# Editing a nanobody against a ribonuclease P protein

Our target is the protein component of ribonuclease P from Clostridia: MAMEILKKKKDFQRVYRRGHSVASNVLVLYLSRNRGQGRRFGFSVSKKTGKAVVRNRVRRVLREICRLNEGWFPQDHDVVIIARREAVGKNFHDLAAQLYHLTRRAARKMTLKG

And here is the nanobody we start from: QVQLVESGGGMVQPGGSLRLSCAASGFTIINYAMSWVRRAPGKGPEWVSVIIGKLGIISYADSVEGRFTISRDNAKNTLYLQMNSLKPEDTALYYCAREEPFGSNGKDYWGQGTQVTVSS

Structure prediction before any mutation:
Amino acid sequence: MAMEILKKKKDFQRVYRRGHSVASNVLVLYLSRNRGQGRRFGFSVSKKTGKAVVRNRVRRVLREICRLNEGWFPQDHDVVIIARREAVGKNFHDLAAQLYHLTRRAARKMTLKG
Amino acid sequence: QVQLVESGGGMVQPGGSLRLSCAASGFTIINYAMSWVRRAPGKGPEWVSVIIGKLGIISYADSVEGRFTISRDNAKNTLYLQMNSLKPEDTALYYCAREEPFGSNGKDYWGQGTQVTVSS
Repeated sequence: MAMEILKKKKDFQRVYRRGHSVASNVLVLYLSRNRGQGRRFGFSVSKKTGKAVVRNRVRRVLREICRLNEGWFPQDHDVVIIARREAVGKNFHDLAAQLYHLTRRAARKMTLKG
Repeated sequence: QVQLVESGGGMVQPGGSLRLSCAASGFTIINYAMSWVRRAPGKGPEWVSVIIGKLGIISYADSVEGRFTISRDNAKNTLYLQMNSLKPEDTALYYCAREEPFGSNGKDYWGQGTQVTVSS
């Protein structure tokens, strides 16, 4: 199953500008409706989290969580996940739970705003 | 048709234990985030615990962690909540839920609830 990845800086900037966001001390989740392009995922790891090897590991774990759990996220949205410094020490299971709780919070926030 | 039927509630003294069950039909629980939510007298709903998807990712509210255990039997399509070291503040109507934060109908599915009463 191929998951569509956001790579263009312009697409990330659009999501940050127009999207809904929720955050914890570990992750930030942005969700932005797109033009019927399905779910598209972007991953960003703060430079403050460490060297490239560390950041690439965190990125890979988050990508795999999303690949296995695409249904957690709304159809036809660009999904951007930002890992913060605290993400480095978390295992796959902990990051997945953190991300799921952010999706719950995002859904409540977006339902209230309509 | 999605149905969730909770059972196993009752009256118990402080320090006691109960095991709640939630029989699910119309869907396969392993494919969803399944949660327990409780509503104490005069209060709004309070999330208690969740078990999520095929990987079985589990999380608990701080107030119950260490005392309650969520589990499921996928062959019986049934969700469980083992409640140990019960306290009077655990008194509530307990609901089983299938969570769909961004599902096709946009809302969670709930059962009717089972009453748990903890008093001396």

Let's get our bearings, numbering each chain sequentially rather than by an antibody scheme. The site is mostly helical. The nanobody's second binding loop, CDR2, meets a target helix around His93, Ala96 and Ala97. Its third loop, CDR3, sits farther along, by the target's Tyr100 and Arg104, and reaches a hydrophobic patch around Phe73.

None of these binders has been made or tested, so every structure and outcome is a prediction. We compare each mutant with the current lead, which for now is the starting nanobody.

## Ile57 to Met

We begin in CDR2, where Ile57 rests against the target's His93, Ala96 and Ala97, and we change it to methionine. Computationally, this mutant binds far less favorably than the current lead. It has no reliable pose from which to read contacts. Both side chains are hydrophobic, so perhaps the longer, more flexible methionine is a poor match in shape.

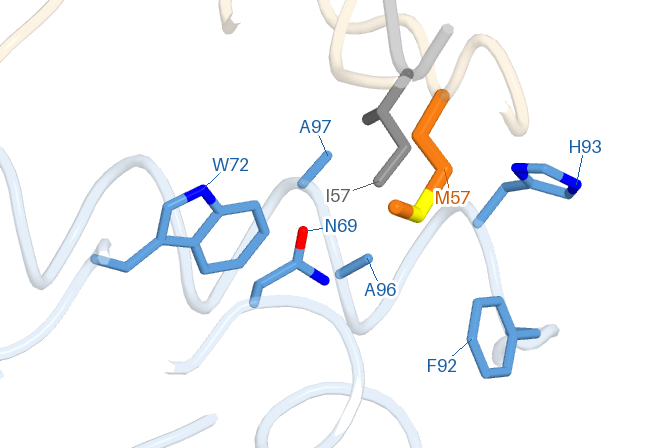
Ile57 to Met near the target's His93, Ala96 and Ala97, with the old side chain gray, the new one orange and target residues blue. In every panel, a dashed line is a polar contact in that particular model; a bond that most other predictions lack is treated as absent in the text.

## Ile52 to Tyr

In the same loop, Ile52 lies against the target's Trp72 and Tyr100. Changing it to tyrosine yields a binder predicted to grip the target far less firmly than the current lead. The model cannot place it with confidence. Aromatic rings can pack well together, but there may be no room here for another.

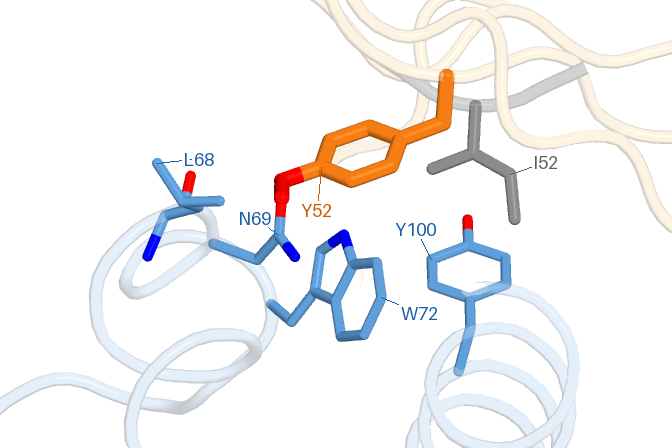
Ile52 to Tyr, beside the target's Trp72 and Tyr100.

## Glu99 to Gln

Over in CDR3, Glu99 hydrogen-bonds to the target's Tyr100 and lies against its Arg104, forming a salt bridge. Glutamine keeps the shape and removes the charge. Per the model, this edit sharply lowers affinity.

Gln99 still touches Arg104, but the salt bridge and hydrogen bond are gone, and nearby packing shifts. That suggests the carboxylate itself matters.

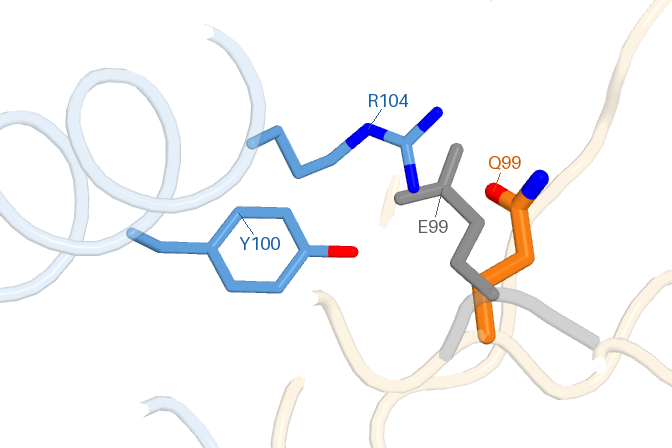
Glu99 to Gln, with the target's Tyr100 and Arg104.

## Ile58 to Tyr

Now take Ile58 in CDR2, which has no steady contact with the target, and make it tyrosine. Following this edit, the target is expected to be bound better than by the current lead. Tyr58 packs against the target's His93 and makes a backbone hydrogen bond to it, and the broad ring plausibly suits the flat histidine. We carry Tyr58 forward in our new current lead.

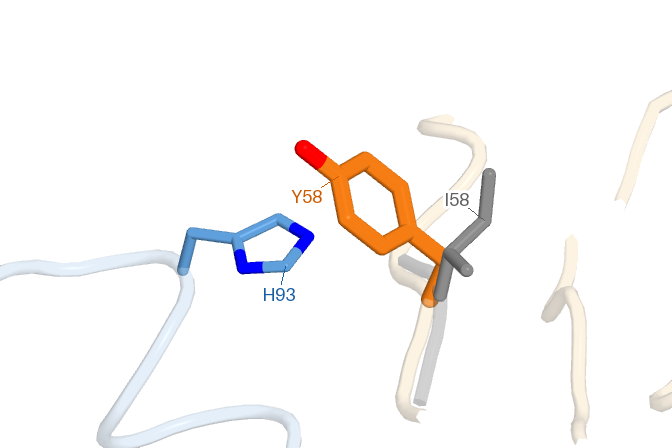
Ile58 to Tyr, next to the target's His93.

## Ile57 to Thr

In this lead, Ile57 touches the target's Phe92 as well as His93, Ala96 and Ala97. We substitute threonine, which is also branched, but smaller and polar. Computationally, the mutant binds much less favorably than the current lead. No dependable pose emerges, though a hydroxyl would likely be unwelcome on this largely nonpolar surface.

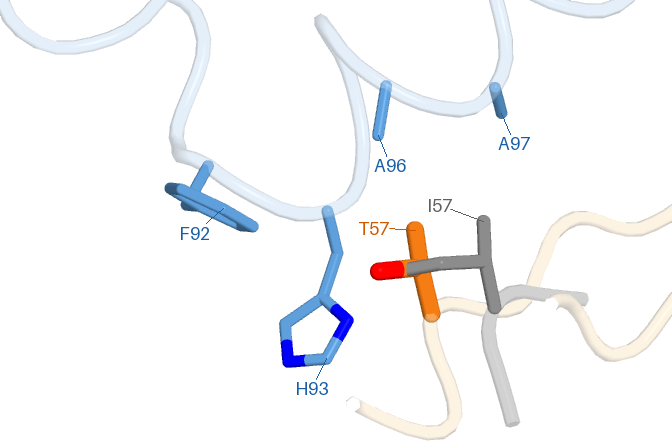
Ile57 to Thr, among the target's Phe92, His93, Ala96 and Ala97.

## Tyr58 to Thr

What about threonine next door, where Tyr58 leans on the target's His93 and bonds to it through the backbone? This edit yields a binder modelled to grip less firmly than the current lead. The backbone hydrogen bond survives while the packing disappears, which suggests that the ring makes its own contribution.

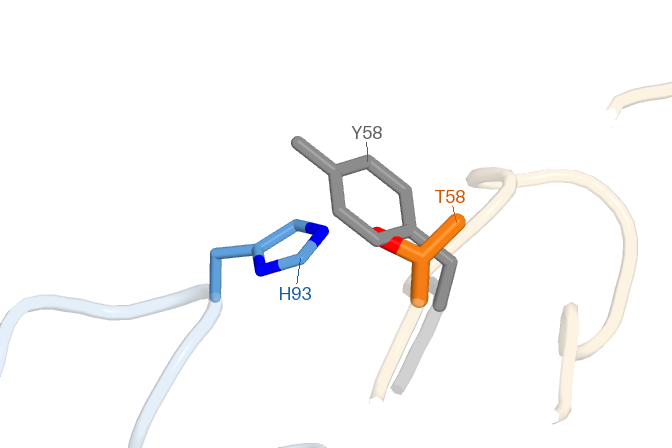
Tyr58 to Thr, beside the target's His93.

## Tyr58 to Lys

We stay with Tyr58 and its target partner His93, and try lysine, which is long and positively charged. Per the model, the edit lowers affinity. Again only the backbone hydrogen bond remains. Length apparently cannot stand in for a flat ring, and we keep the tyrosine.

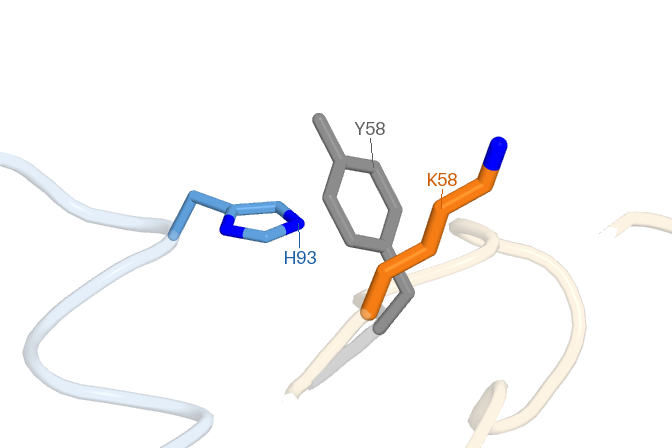
Tyr58 to Lys, with the target's His93.

## Val50 to Asn

Val50, in CDR2, only grazes the target's Tyr100 and His101. Here it becomes asparagine. Following this edit, the target is predicted to be bound far worse than by the current lead, and the pose becomes uncertain. Such light contacts don't explain so large a loss. Possibly valine supports the surrounding nanobody side chains in a way that a polar amide cannot.

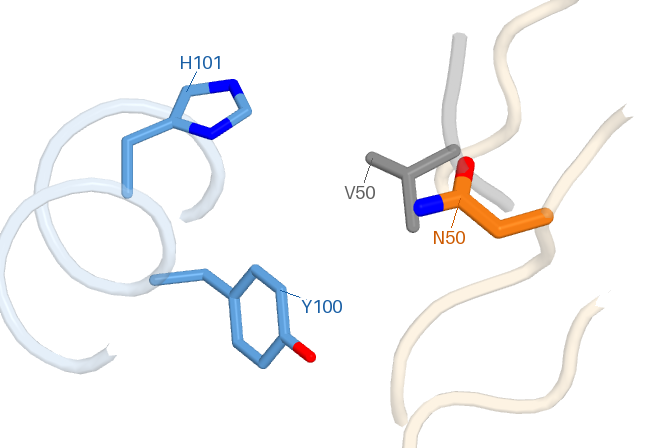
Val50 to Asn, near the target's Tyr100 and His101.

## Ser59 to Thr

Ser59, also in CDR2, sits against the target's His101 and hydrogen-bonds to it. Threonine keeps the hydroxyl and adds a methyl group. Computationally, this mutant binds far less favorably than the current lead. Thr59 touches the target's Ala97 and His101, but the hydrogen bond is missing. The methyl may turn the hydroxyl away from its partner.

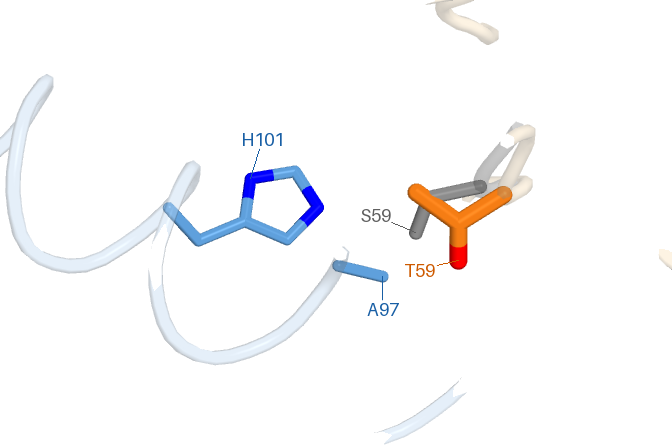
Ser59 to Thr, beside the target's Ala97 and His101.

## Ile57 to Gln

Back to the binder's Ile57, which covers the target's Phe92, His93, Ala96 and Ala97. Glutamine here yields a binder expected to hold on much less firmly than the current lead. We get no trustworthy pose. A reasonable guess is that the amide gives up water without finding good hydrogen-bond partners in return.

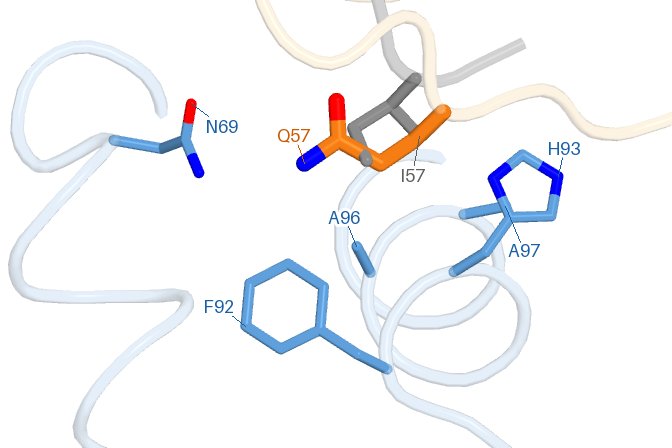
Ile57 to Gln, with the target's Phe92, His93, Ala96 and Ala97.

## Pro101 to Met

In CDR3, the binder's Pro101 touches the target's Tyr100 and Arg104. We trade its rigid ring for methionine. Per the model, this edit boosts affinity.

Met101 keeps those contacts, also reaches the target's Trp72 and Thr103, and makes a backbone hydrogen bond to its Arg108. The target's Arg104 gains a backbone hydrogen bond with the binder's Glu100 and a salt bridge with the binder's Asp108. In exchange, binder Trp47 leaves Arg104, and binder Phe102 leaves Thr103. Methionine's reach may help, and so may freeing the backbone from proline. The current lead now carries Tyr58 and Met101.

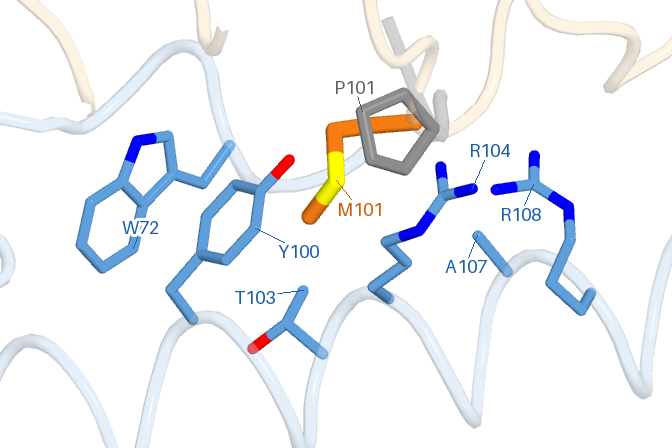
Pro101 to Met, among the target's Trp72, Tyr100, Thr103, Arg104 and Arg108.

## Ile52 to Leu

The binder's Ile52 still lies against the target's Trp72 and Tyr100. Leucine has the same atoms, with the branch moved outward. After this swap, the target is predicted to be bound far worse than by the current lead, and no convincing pose is found. Since tyrosine also fares badly here, the position seems to need isoleucine's particular shape.

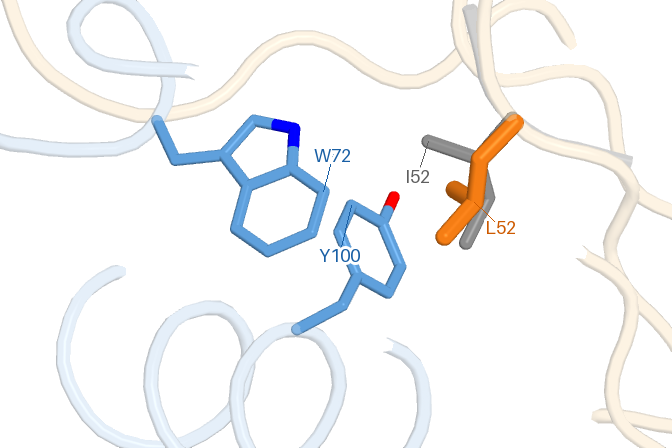
Ile52 to Leu, next to the target's Trp72 and Tyr100.

## Gly56 to Tyr

Gly56, in CDR2, just brushes the target's His93, and we replace it with tyrosine. Computationally, the mutant binds much less favorably than the current lead. Tyr56 also does little more than brush His93, so the contacts offer no explanation. The loop may rely on a backbone turn that glycine makes easily.

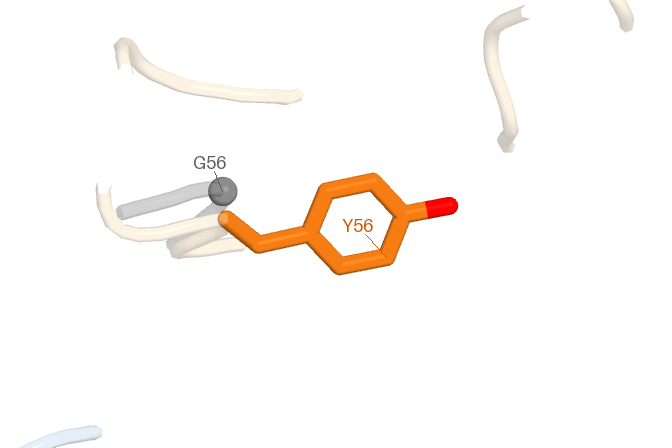
Gly56 to Tyr, with no target residue close enough to be drawn.

## Ile57 to Val

Now we trim a carbon from the binder's Ile57, which rests on the target's His93, Ala96 and Ala97. Valine yields a binder predicted to grip less firmly than the current lead. It touches the same residues, and the loss is smaller than with methionine, threonine or glutamine. A branched, nonpolar side chain seems to preserve the fit, with isoleucine filling the space more completely.

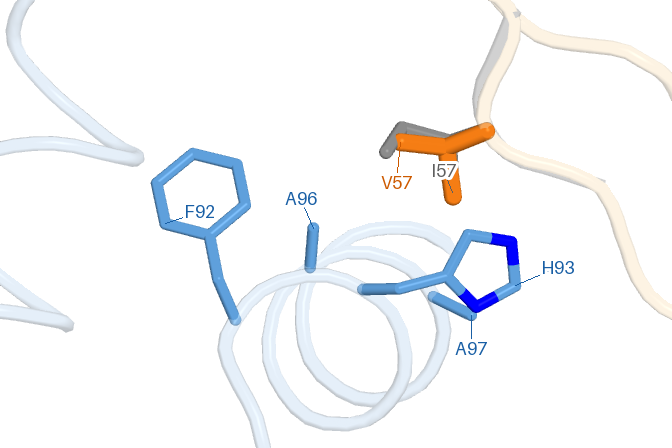
Ile57 to Val, near the target's Phe92, His93, Ala96 and Ala97.

## Glu99 to Trp

Recall that the binder's Glu99 hydrogen-bonds to the target's Tyr100 and pairs with its Arg104. We put in tryptophan, a large aromatic residue. Per the model, affinity falls steeply, and the binder has no well-defined placement. Losing the charge is a likely cause, as with glutamine, and the bulk may add to the trouble.

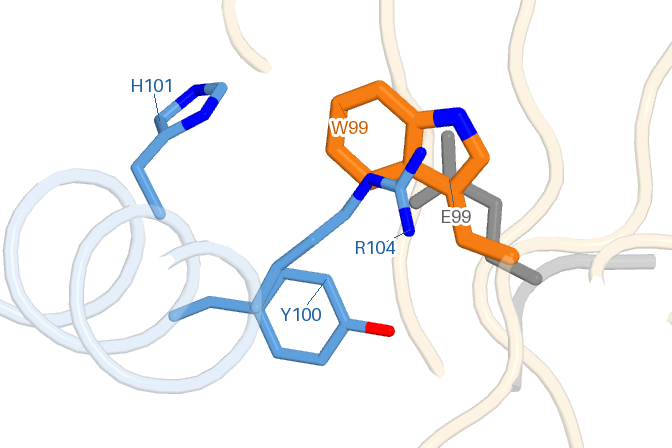
Glu99 to Trp, with the target's Tyr100, His101 and Arg104.

## Phe102 to Ile

Phe102, in CDR3, nestles among the target's Leu31, Phe73, Pro74, Ala106, Ala107 and Met110. We change it to isoleucine, which is also hydrophobic. Following this edit, the target is expected to be bound far worse than by the current lead.

Ile102 keeps the other contacts but misses Leu31, and the binder's Met101 loses its packing against the target's Thr103 and Arg104. The ring probably both fills the pocket and steadies the loop.

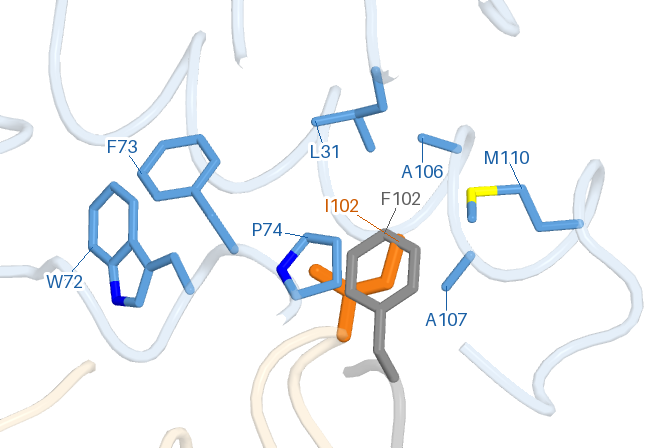
Phe102 to Ile, among the target's Leu31, Phe73, Pro74, Ala106, Ala107 and Met110.

## Ser59 to Thr, with Met101 present

The binder's Ser59 still touches and hydrogen-bonds to the target's His101, and we try threonine in this newer background. Computationally, it binds far less favorably than the current lead. Thr59 stays against His101 without the hydrogen bond, and the binder's Leu55 comes away from the target's Leu68 and Phe92. The missing bond is common to both attempts, making it the likeliest cause.

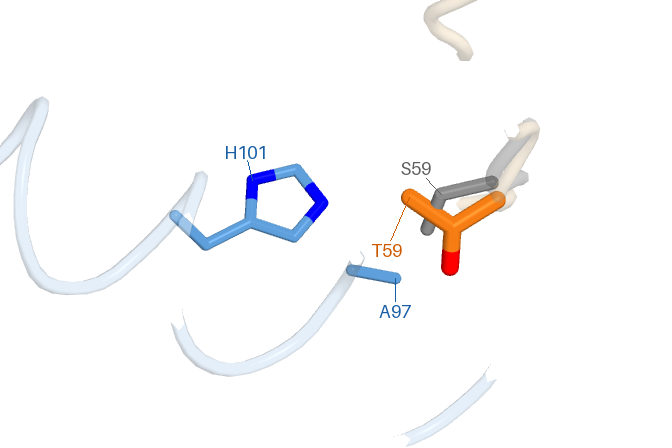
Ser59 to Thr, with the target's Ala97 and His101.

## Glu99 to Tyr

Tyrosine offers a ring and a hydroxyl where the binder's Glu99 engages the target's Tyr100 and Arg104. This edit yields a binder modelled to grip far less firmly than the current lead. Its pose is too uncertain to interpret. Every neutral replacement tried here does badly, which points toward a need for the negative charge.

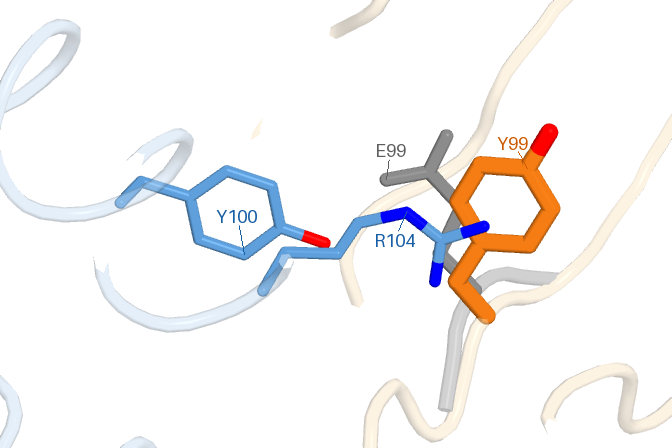
Glu99 to Tyr, with the mutant laid onto the earlier design's pose beside the target's Tyr100 and Arg104.

## The design with Ile58 to Tyr and Pro101 to Met

So our best design carries Tyr58 and Met101. It is predicted to bind far better than the starting nanobody, with a confidently modelled interface.

Here is its sequence: QVQLVESGGGMVQPGGSLRLSCAASGFTIINYAMSWVRRAPGKGPEWVSVIIGKLGIYSYADSVEGRFTISRDNAKNTLYLQMNSLKPEDTALYYCAREEMFGSNGKDYWGQGTQVTVSS

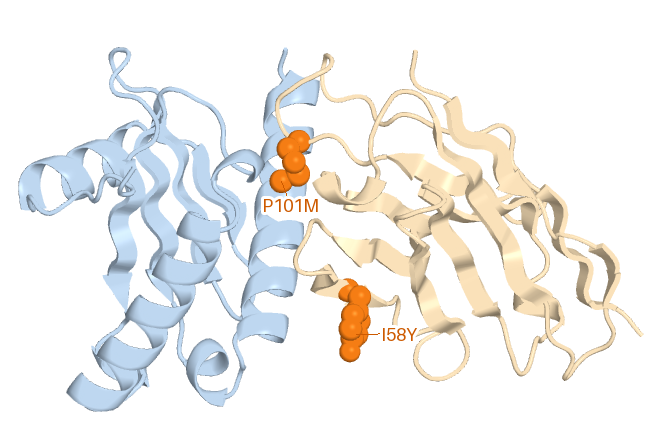
The whole final complex, with the target pale blue, the binder pale orange and the changed side chains, Tyr58 and Met101, as orange spheres.

What does this target want from a binder? In CDR2, the predictions favor closely fitted hydrophobic side chains: Ile52 against the target's Trp72 and Tyr100, and Ile57 over its His93, Ala96 and Ala97. They also favor a ring at binder position 58 to lie against His93, and a small serine at 59 to hydrogen-bond to the target's His101.

In CDR3, they favor a negatively charged Glu99 facing the target's Tyr100 and Arg104, a flexible, nonpolar Met101 stretching toward its Trp72 and Thr103, and an aromatic Phe102 large enough to reach its Leu31.

And they steer us away from neutralizing the binder's Glu99, putting polar groups at its positions 50 or 57, or adding bulk at Gly56. Even conservative swaps, such as leucine at 52 or threonine at 59, carry large predicted costs, so this surface appears to ask for the exact shape of a side chain as well as its chemistry.